# Substitutions in an antibody Fv modelled against a Rhodococcus cupin

The target is the (S)-ureidoglycine aminohydrolase cupin domain-containing protein from Rhodococcus.

Target sequence: MTGPAAGVVAWESGPHIEARTADLDYHRLPDEQVIGDSVPMVGERVLGDFAGVTVGVWEIEPSVSSDVEIDEVFVVLSGDATVQFDDGTPDLELGPGSVVHVRSGQKTRWIVRDTLRKIFIAAPAT

Starting Fv, with VH and VL each numbered sequentially: VH: EVQLQESGTELVKPGASVKISCKASGYFSTRDYIHWVKQRPEQGLEWIGYIRPGNGVTKYNEKFKVKATLTADQSSSTAYMQLNSLTSEDSAVYFCKRSIDEFIKFDYWGQGTTLTVSS VL: DIELTQSPSSLSASLGGKVTITCKASQDIYDLLGWYQHKPGKGPRLLIHYASRLQPGIPSRFRGSGSGRDYSFSISNLEGGDIATYYCLQYFSGRTFGGGTKLEIK

In silico complex, binder last:
């Protein structure tokens, strides 16, 4: 007997949430991702699953950080940042309305100059 | 318009402690940082540290880690810096400044508090 | 600790002229550098942040440039109101002011 699919997140409420101002759950960025000594808070809220992907809202305070990306599309709602890539991909300049596809395994450096808030649409972890 | 009002001029004896206040004209937000800066004419400006009034988190310049203690009171919209074991080297003008977020955005300064340490 | 070496420590220039001040960091600070103007009896005023971005209301005759460890600040069309001490500030890791540059106008 199989139960419900693992990792499925039901939507918390009706068909609408205001992503620009939604309350998020905050935590400190893990120390291993911090470049320099300014540890930012990261806000995160999973809204739910849709068509095999997870949809949520994410934000980070001004900081310099590194990451290893997952397969994700995101839409920037507010903020100002540069994303640098180790693989020769040209730097991205992010602002409101930026739509970006990052691929699993890309190594990035994020230089966030104004609190960056984005909607993310991410493939499930495997 | 955000305004920061510091306590006035202080004259204190060596070995004493002093607590300098910095009152904001509105409530502190969760994004506020209150920094403290020391100014002596021949040494220029030195950053002492900051406090986030929303959660009490502090960061200090290592040089001032023992000398200064930063606190804040959300209900009175006031940040404080206590300076301990005062010597003549502590005679300076002390500024508070408010910024939004960790970095240098929306930069507002108090008028300065002149501290004189003399026997 | 990140050190900032600011040069020169003082300078004198004519009204309408141009001056340039440099600031060198002991390591890469990712353009997280500001420039302050400080006049006696007032709190310092932020002119430029992120190395080259003017604060709102600051005239474009103030300019910042540079990257990595090497940064420059210039004032063109000098006015009497520009008499001040100028400081760079790094805010990548902790906070460090440069030693300051006292500007006099003849």
């Amino acid at each position: 007997m199989t139960g419900p699919a693992a990792g499925v997140v039901a939507w918390e409420s009706g068909p609408h949430i205001e992503a620009r101002t939604a309350d998020l759950d905050y935590h400190r960025l893990p120390d291993e991702q911090v470049i320099g000594d300014s540890v930012p808070m990261v806000g995160e809220r999973v809204l739910g699953d849709f068509a095999g992907v997870t949809v949520g809202v994410w934000e980070i305070e001004p900081s310099v950080s590194s990451d290893v990306e997952i397969d994700e599309v995101f839409v920037v709602l507010s903020g100002d940042a540069t994303v640098q890539f180790d693989d020769g991909t040209p730097d991205l300049e992010l602002g409101p309305g930026s739509v970006v596809h990052v691929r699993s395994g890309q190594k990035t450096r994020w230089i966030v100059r104004d609190t960056l808030r984005k909607i993310f649409i991410a493939a499930p972890a495997t | 318009e955000v305004q920061l009002q510091e306590s006035g001029t202080e004259l204190v004896k060596p070995g004493a402690s002093v607590k300098i206040s910095c009152k904001a004209s509105g409530y502190f937000s969760t994004r506020d940082y209150i920094h403290w800066v020391k100014q002596r004419p021949e040494q220029g400006l030195e950053w002492i540290g900051y406090i986030r009034p929303g959660n009490g988190v502090t960061k200090y310049n290592e040089k001032f880690k023992v000398k200064a203690t930063l606190t804040a009171d959300q209900s009175s919209s006031t940040a404080y810096m206590q300076l301990n074991s005062l010597t003549s080297e502590d005679s300076a003008v002390y500024f508070c400044k408010r910024s939004i977020d960790e970095f240098i955005k929306f930069d507002y300064w108090g008028q300065g508090t002149t501290l004189t340490v003399s026997s | 600790d990140i050190e900032l070496t600011q040069s020169p420590s003082s300078l004198s220039a004519s009204l309408g002229g141009k001056v340039t001040i440099t600031c060198k960091a002991s390591q890469d600070i990712y353009d997280l550098l500001g420039w302050y103007q400080h006049k006696p009896g007032k709190g310092p005023r932020l002119l430029i942040h992120y190395a080259s971005r003017l604060q709102p209301g600051i005239p474009s005759r103030f300019r910042g440039s540079g990257s990595g460890r090497d940064y420059s600040f210039s004032i063109s069309n000098l006015e009497g109101g520009d008499i001040a001490t100028y400081y760079c500030l790094q805010y990548f890791s902790g906070r460090t002011f440069g030693g300051g540059t006292k500007l006099e106008i003849k």

Every structure and change in binding described here is a computed prediction, and none has been measured.

## VL Y30→Q

VL Y30, in CDR-L1, rests against the target's I35 and R109. With glutamine in its place, the candidate is predicted to bind worse, and the starting design remains the template.

No reliable binding pose emerges, so the new contacts are unknown. A tyrosine ring offers a broad surface to both an isoleucine and the long stem of an arginine, which a flexible, polar glutamine probably cannot match.

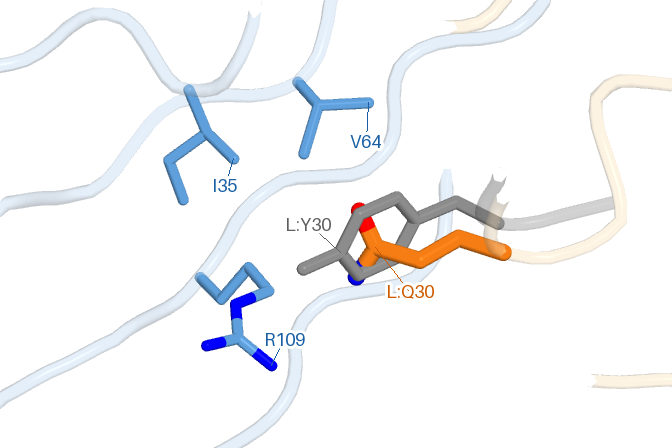
VL Y30→Q is overlaid on the template's pose near target I35, V64 and R109, with the old side chain gray, the new one orange and target residues blue. Only one of the repeated predictions is pictured each time, with dashes for its possible hydrogen bonds; the text follows the consensus of the predictions, so the two can differ.

## VH E102→V

In CDR-H3, VH E102 makes a hydrogen bond to target S38. The calculation strongly favors valine here, and this candidate becomes the template.

V102 gives up the hydrogen bond and packs against target S38 and P62, while VH K59 gains packing on target D37. A compact nonpolar group plausibly suits this spot better than a carboxylate, which is costly to strip of water and may be unwelcome near the acidic D37.

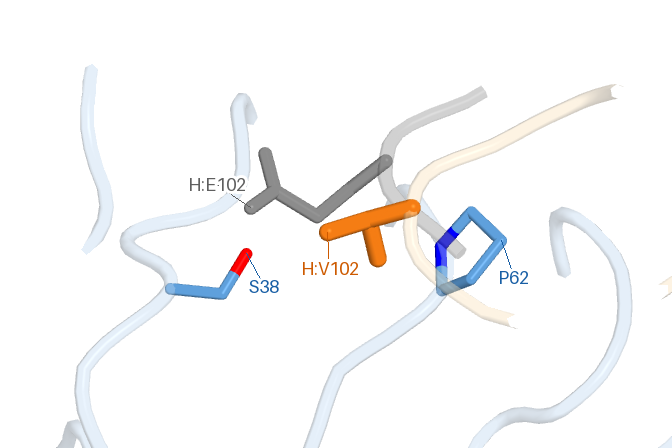
VH E102→V is shown with target S38 and P62.

## VH D101→A

The neighboring VH D101 lies against target P62, with its negative charge close to that of target D114. Changing it to alanine is predicted to be severely damaging, so the aspartate stays.

The candidate cannot be placed on the target with confidence. Removing a like charge might have been expected to help, and the contacts do little to explain the result. Aspartate may help hold CDR-H3 in shape.

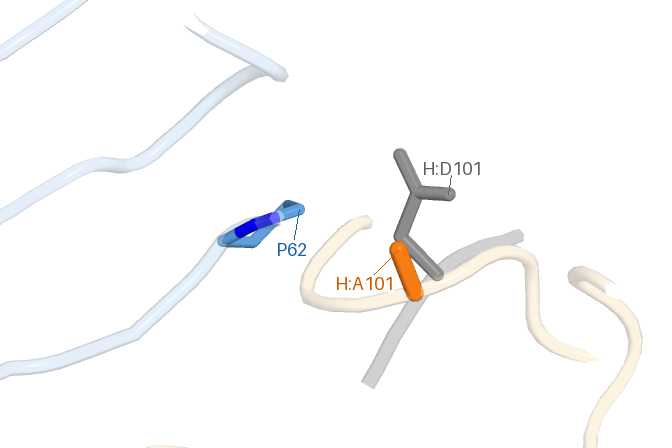
VH D101→A is overlaid on the template's pose beside target P62.

## VL L32→E

VL L32, in CDR-L1, only grazes target V64. Glutamate at this position is predicted to destabilize the complex greatly, and the template is unchanged.

The model finds no dependable pose. A likely reason is that the substitution puts a charge against a nonpolar part of the target, where even a light contact may shut out water.

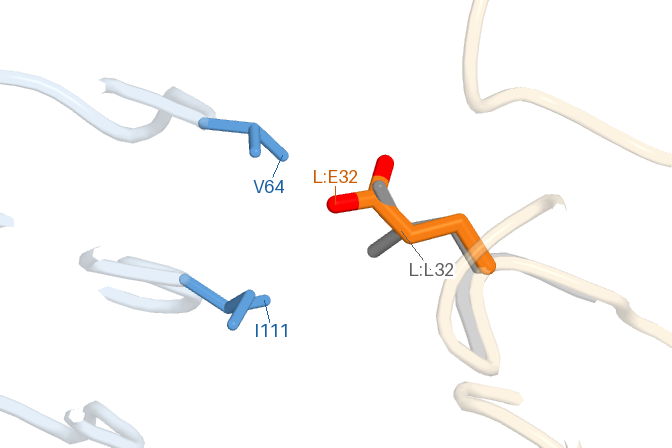
VL L32→E is overlaid on the template's pose near target V64 and I111.

## VL Y91→F and VL F92→L

Both positions are in CDR-L3. VL Y91 has no lasting contact with the target, whereas VL F92 covers target I35, G36 and V64. Together the substitutions are predicted to be advantageous, and both enter the template.

F91 also stays clear of the target. L92 keeps the same packing partners and adds a backbone-to-backbone hydrogen bond with target D37, while VL L32 now packs against target V64. The smaller leucine may let the loop settle closer, but with both changes made at once, neither can be given the credit alone.

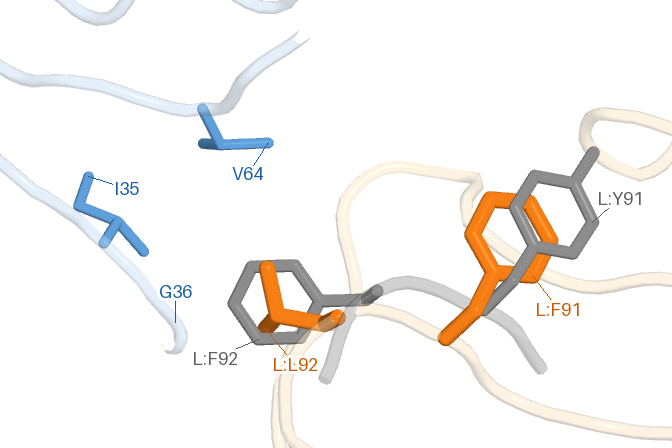
VL Y91→F and F92→L are shown with target I35, G36 and V64.

## VL Y30→W

In the current template, VL Y30 spreads across target I35, V64, R109 and I111. Tryptophan is disfavored by the calculation and is not adopted.

W30 still reaches target V64 and R109 but loses both isoleucines, and a hydrogen bond gained between VL S93 and target D37 does not compensate. Taken with the glutamine result, this suggests that the patch needs a ring of tyrosine's size and shape.

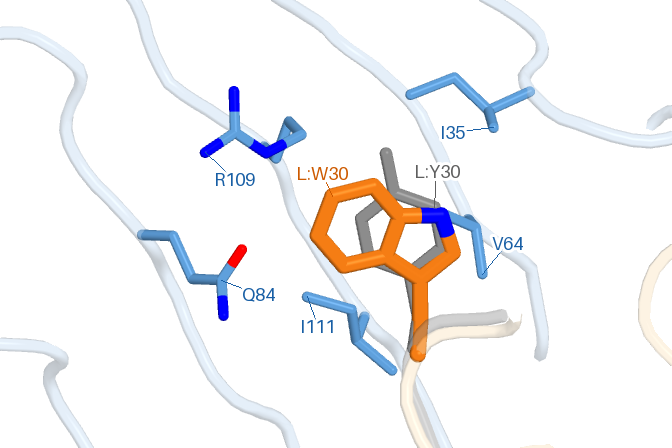
VL Y30→W is shown with target I35, V64, Q84, R109 and I111.

## VL L92→S

VL L92 packs on target I35, G36 and V64, and its backbone bonds to that of target D37. The serine candidate is predicted to bind far worse, so leucine is retained.

No convincing pose is obtained. Serine could in principle make the same backbone bond, so the likelier problem is that its short, polar side chain leaves the nonpolar patch uncovered.

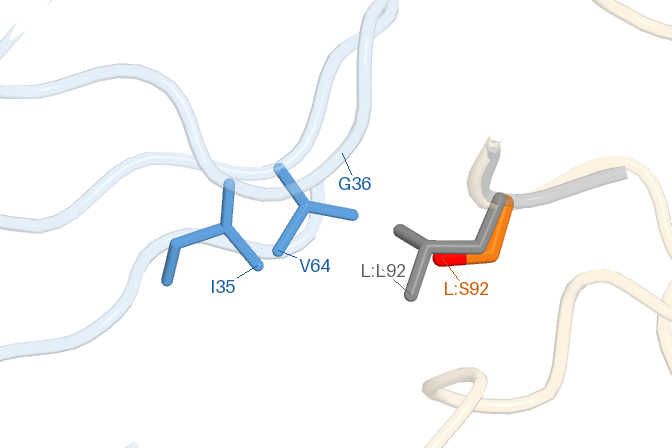
VL L92→S is overlaid on the template's pose near target I35, G36 and V64.

## VH V102→L and VL L92→F

VH V102 now rests on target S38, and VL L92 sits on target I35, G36 and V64 with its backbone bond to D37. This candidate enlarges both, restoring the original phenylalanine in VL. The calculation strongly disfavors the pair, and the template stands.

L102 still touches target S38, and F92 keeps the nonpolar contacts. However, the backbone bond from position 92 disappears, as does the packing of VL L32 on target V64. Both had appeared when leucine came in, which supports the idea that phenylalanine holds the loop away. The share of the penalty due to VH L102 cannot be separated out.

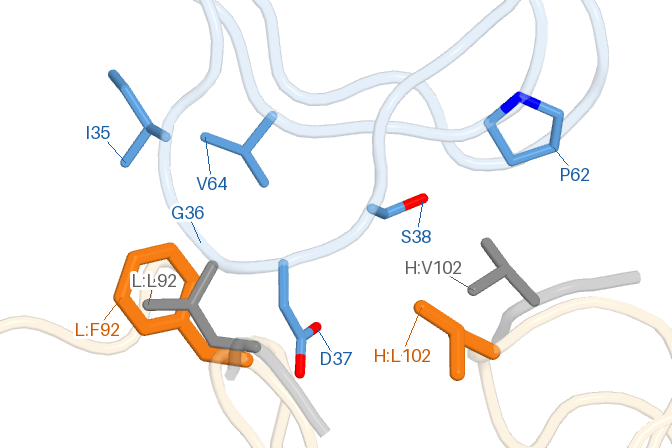
VH V102→L and VL L92→F are shown with target I35, G36, D37, S38, P62 and V64.

## VH K59→S

VH K59, in CDR-H2, lies against target D37 and forms a salt bridge with it. Serine is predicted to be tolerated, with about the same binding, and the template keeps its lysine.

S59 makes no persistent contact with the target. The salt bridge therefore seems to contribute little, perhaps because water competes well for both charges.

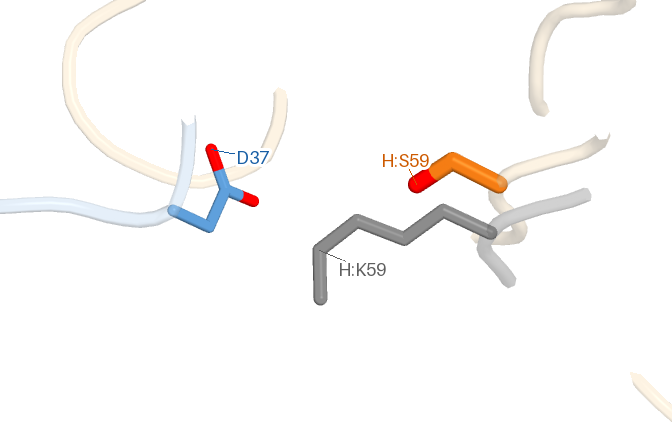
VH K59→S is shown with target D37.

## VH I100→L

VH I100 belongs to CDR-H3 but does not steadily touch the target. Swapping it for leucine leaves predicted binding essentially unchanged, and the substitution is not carried forward.

L100 likewise stays out of contact. Exchanging similar nonpolar side chains probably disturbs little here.

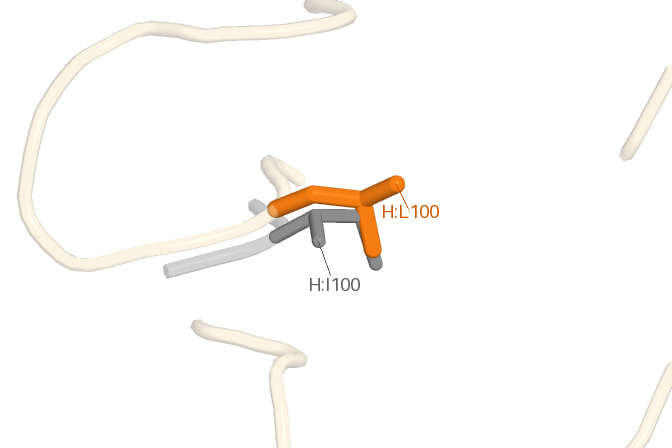
VH I100→L is shown, with no target residue near enough to draw.

## VH D101→T

At this stage VH D101 only brushes target P62. Threonine is predicted to destabilize the complex severely, leaving aspartate in the template.

T101 has no stable target contact, but losing so faint a touch hardly explains the penalty. Since both alanine and a small polar residue fare badly, the aspartate's carboxylate may be supporting the loop's conformation.

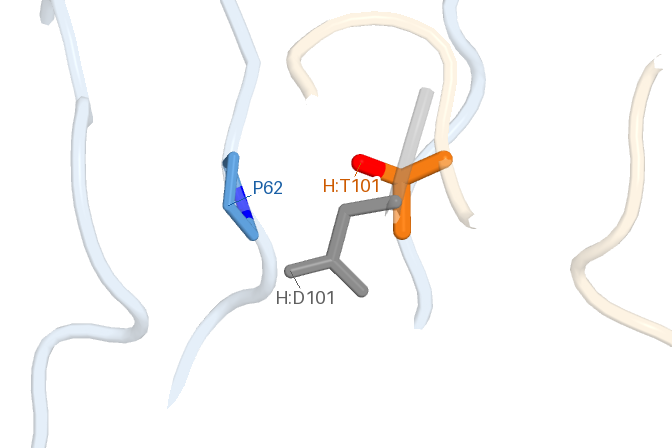
VH D101→T is shown with target P62.

## VH F103→L

VH F103, in CDR-H3, lies over target P62 and S63. With leucine there, the candidate is predicted to bind worse and is set aside.

L103 keeps the contact with target P62 but loses S63. Elsewhere, VL Y50 loses its hydrogen bond to the backbone of target R113, although VL S93 gains one to target D37. Aromatic rings pack well on proline, and the broader phenylalanine may also steady the way the whole Fv sits.

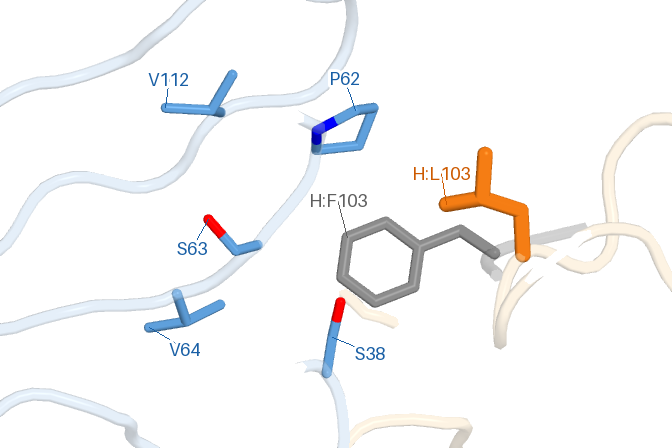
VH F103→L is shown with target S38, P62, S63, V64 and V112.

## VH D101→E and VL Y30→K

This candidate lengthens VH D101, which just reaches target P62, and puts a positive charge in place of VL Y30, which covers target I35, V64, R109 and I111. The combination is predicted to be highly damaging, and neither substitution is kept.

The pose is too uncertain to give contacts. Lysine removes the ring and could repel target R109, while glutamate keeps the charge but shifts its position. Either or both could be responsible.

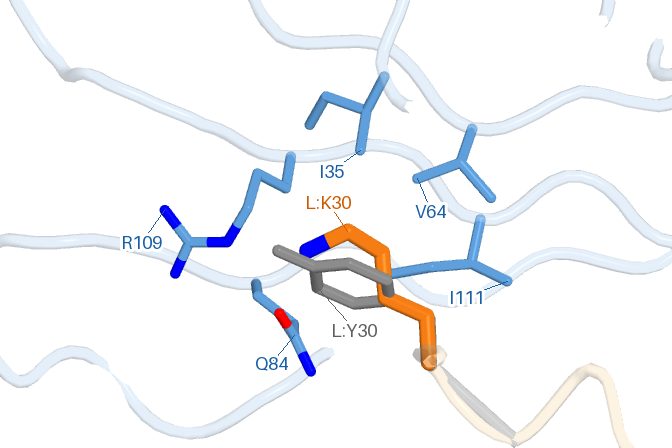
VL Y30→K, from the paired substitution, is overlaid on the template's pose near target I35, V64, Q84, R109 and I111.

## VL L32→G and VL Y50→F

VL L32 packs on target V64. VL Y50, in CDR-L2, lies against target R113 and hydrogen-bonds to its backbone. The paired substitution is disfavored by the calculation, so the template carries on as before.

G32 loses steady contact, and F50, lacking the hydroxyl, keeps only the packing on target R113. New salt bridges join VH R31 to target E61 and VL D31 to target R113, but they apparently do not offset the losses. Which substitution costs more is unresolved.

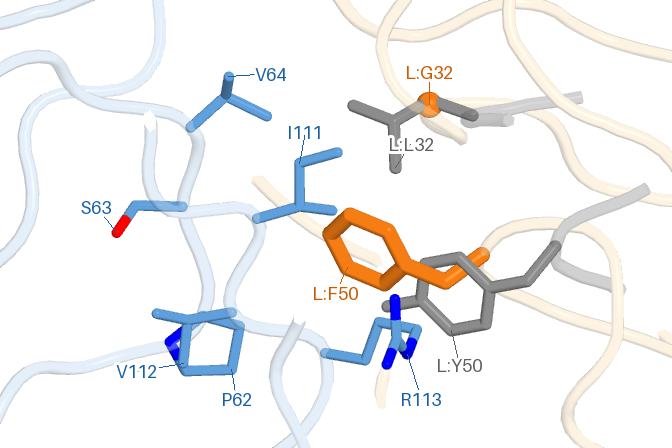
VL L32→G and Y50→F are shown with target P62, S63, V64, I111, V112 and R113.

## VH I104→G

VH I104, in CDR-H3, makes no sustained contact with the target. Glycine is predicted to stabilize the complex, and this candidate becomes the template.

G104 makes no sustained contact either, but the adjacent VH F103 now reaches target S38 as well as P62 and S63. The benefit is probably indirect: glycine allows backbone angles that isoleucine does not, which may let the ring seat more fully.

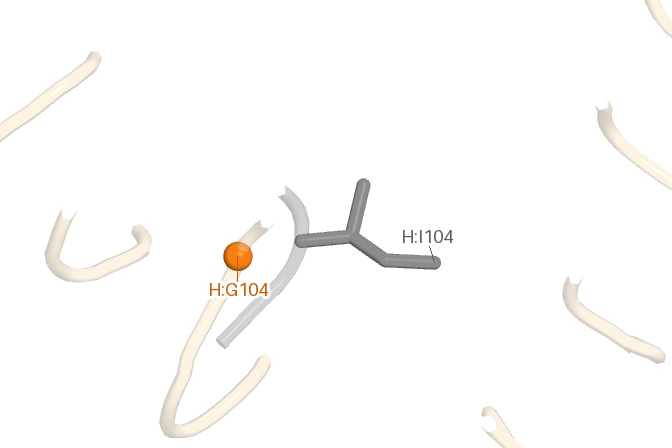
VH I104→G is shown, with no target residue close enough to draw.

## The resulting design

The best design overall carries VH E102→V and I104→G together with VL Y91→F and F92→L. It is predicted to bind far better than the starting Fv, and its interface is modelled with confidence.

Final sequence: VH: EVQLQESGTELVKPGASVKISCKASGYFSTRDYIHWVKQRPEQGLEWIGYIRPGNGVTKYNEKFKVKATLTADQSSSTAYMQLNSLTSEDSAVYFCKRSIDVFGKFDYWGQGTTLTVSS VL: DIELTQSPSSLSASLGGKVTITCKASQDIYDLLGWYQHKPGKGPRLLIHYASRLQPGIPSRFRGSGSGRDYSFSISNLEGGDIATYYCLQFLSGRTFGGGTKLEIK

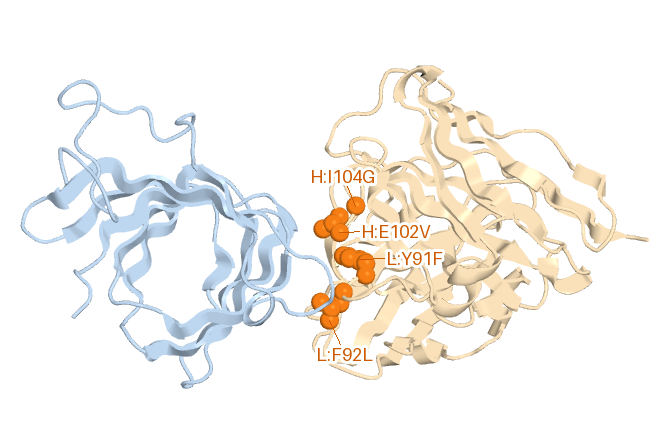
The whole final complex is shown with the target pale blue, the Fv pale orange and the side chains that differ from the start as orange spheres.

## What the predictions favor against this target

The predictions favor closely fitted cover over target I35, G36, V64, I111 and the stem of R109. Tyrosine at VL 30 and leucines at VL 32 and 92 provide it. Around target S38, P62 and S63, they favor a compact valine at VH 102 and an aromatic phenylalanine at VH 103, followed by glycine at VH 104. Aspartate at VH 101 is worth keeping despite its minimal contact.

The polar contacts to preserve appear to be the backbone hydrogen bonds from VL L92 and G94 to target D37, and the bond from VL Y50 to the backbone of target R113, though none is tested in isolation. The salt bridge from VH K59 to target D37 looks dispensable. Those from VH K105 to target D114 and from VL R53 to target D80 persist but go untested.

The calculations argue against charged or small polar side chains on the nonpolar patch, against glutamate at VH 102, and against extra bulk at VL 30 and probably VL 92.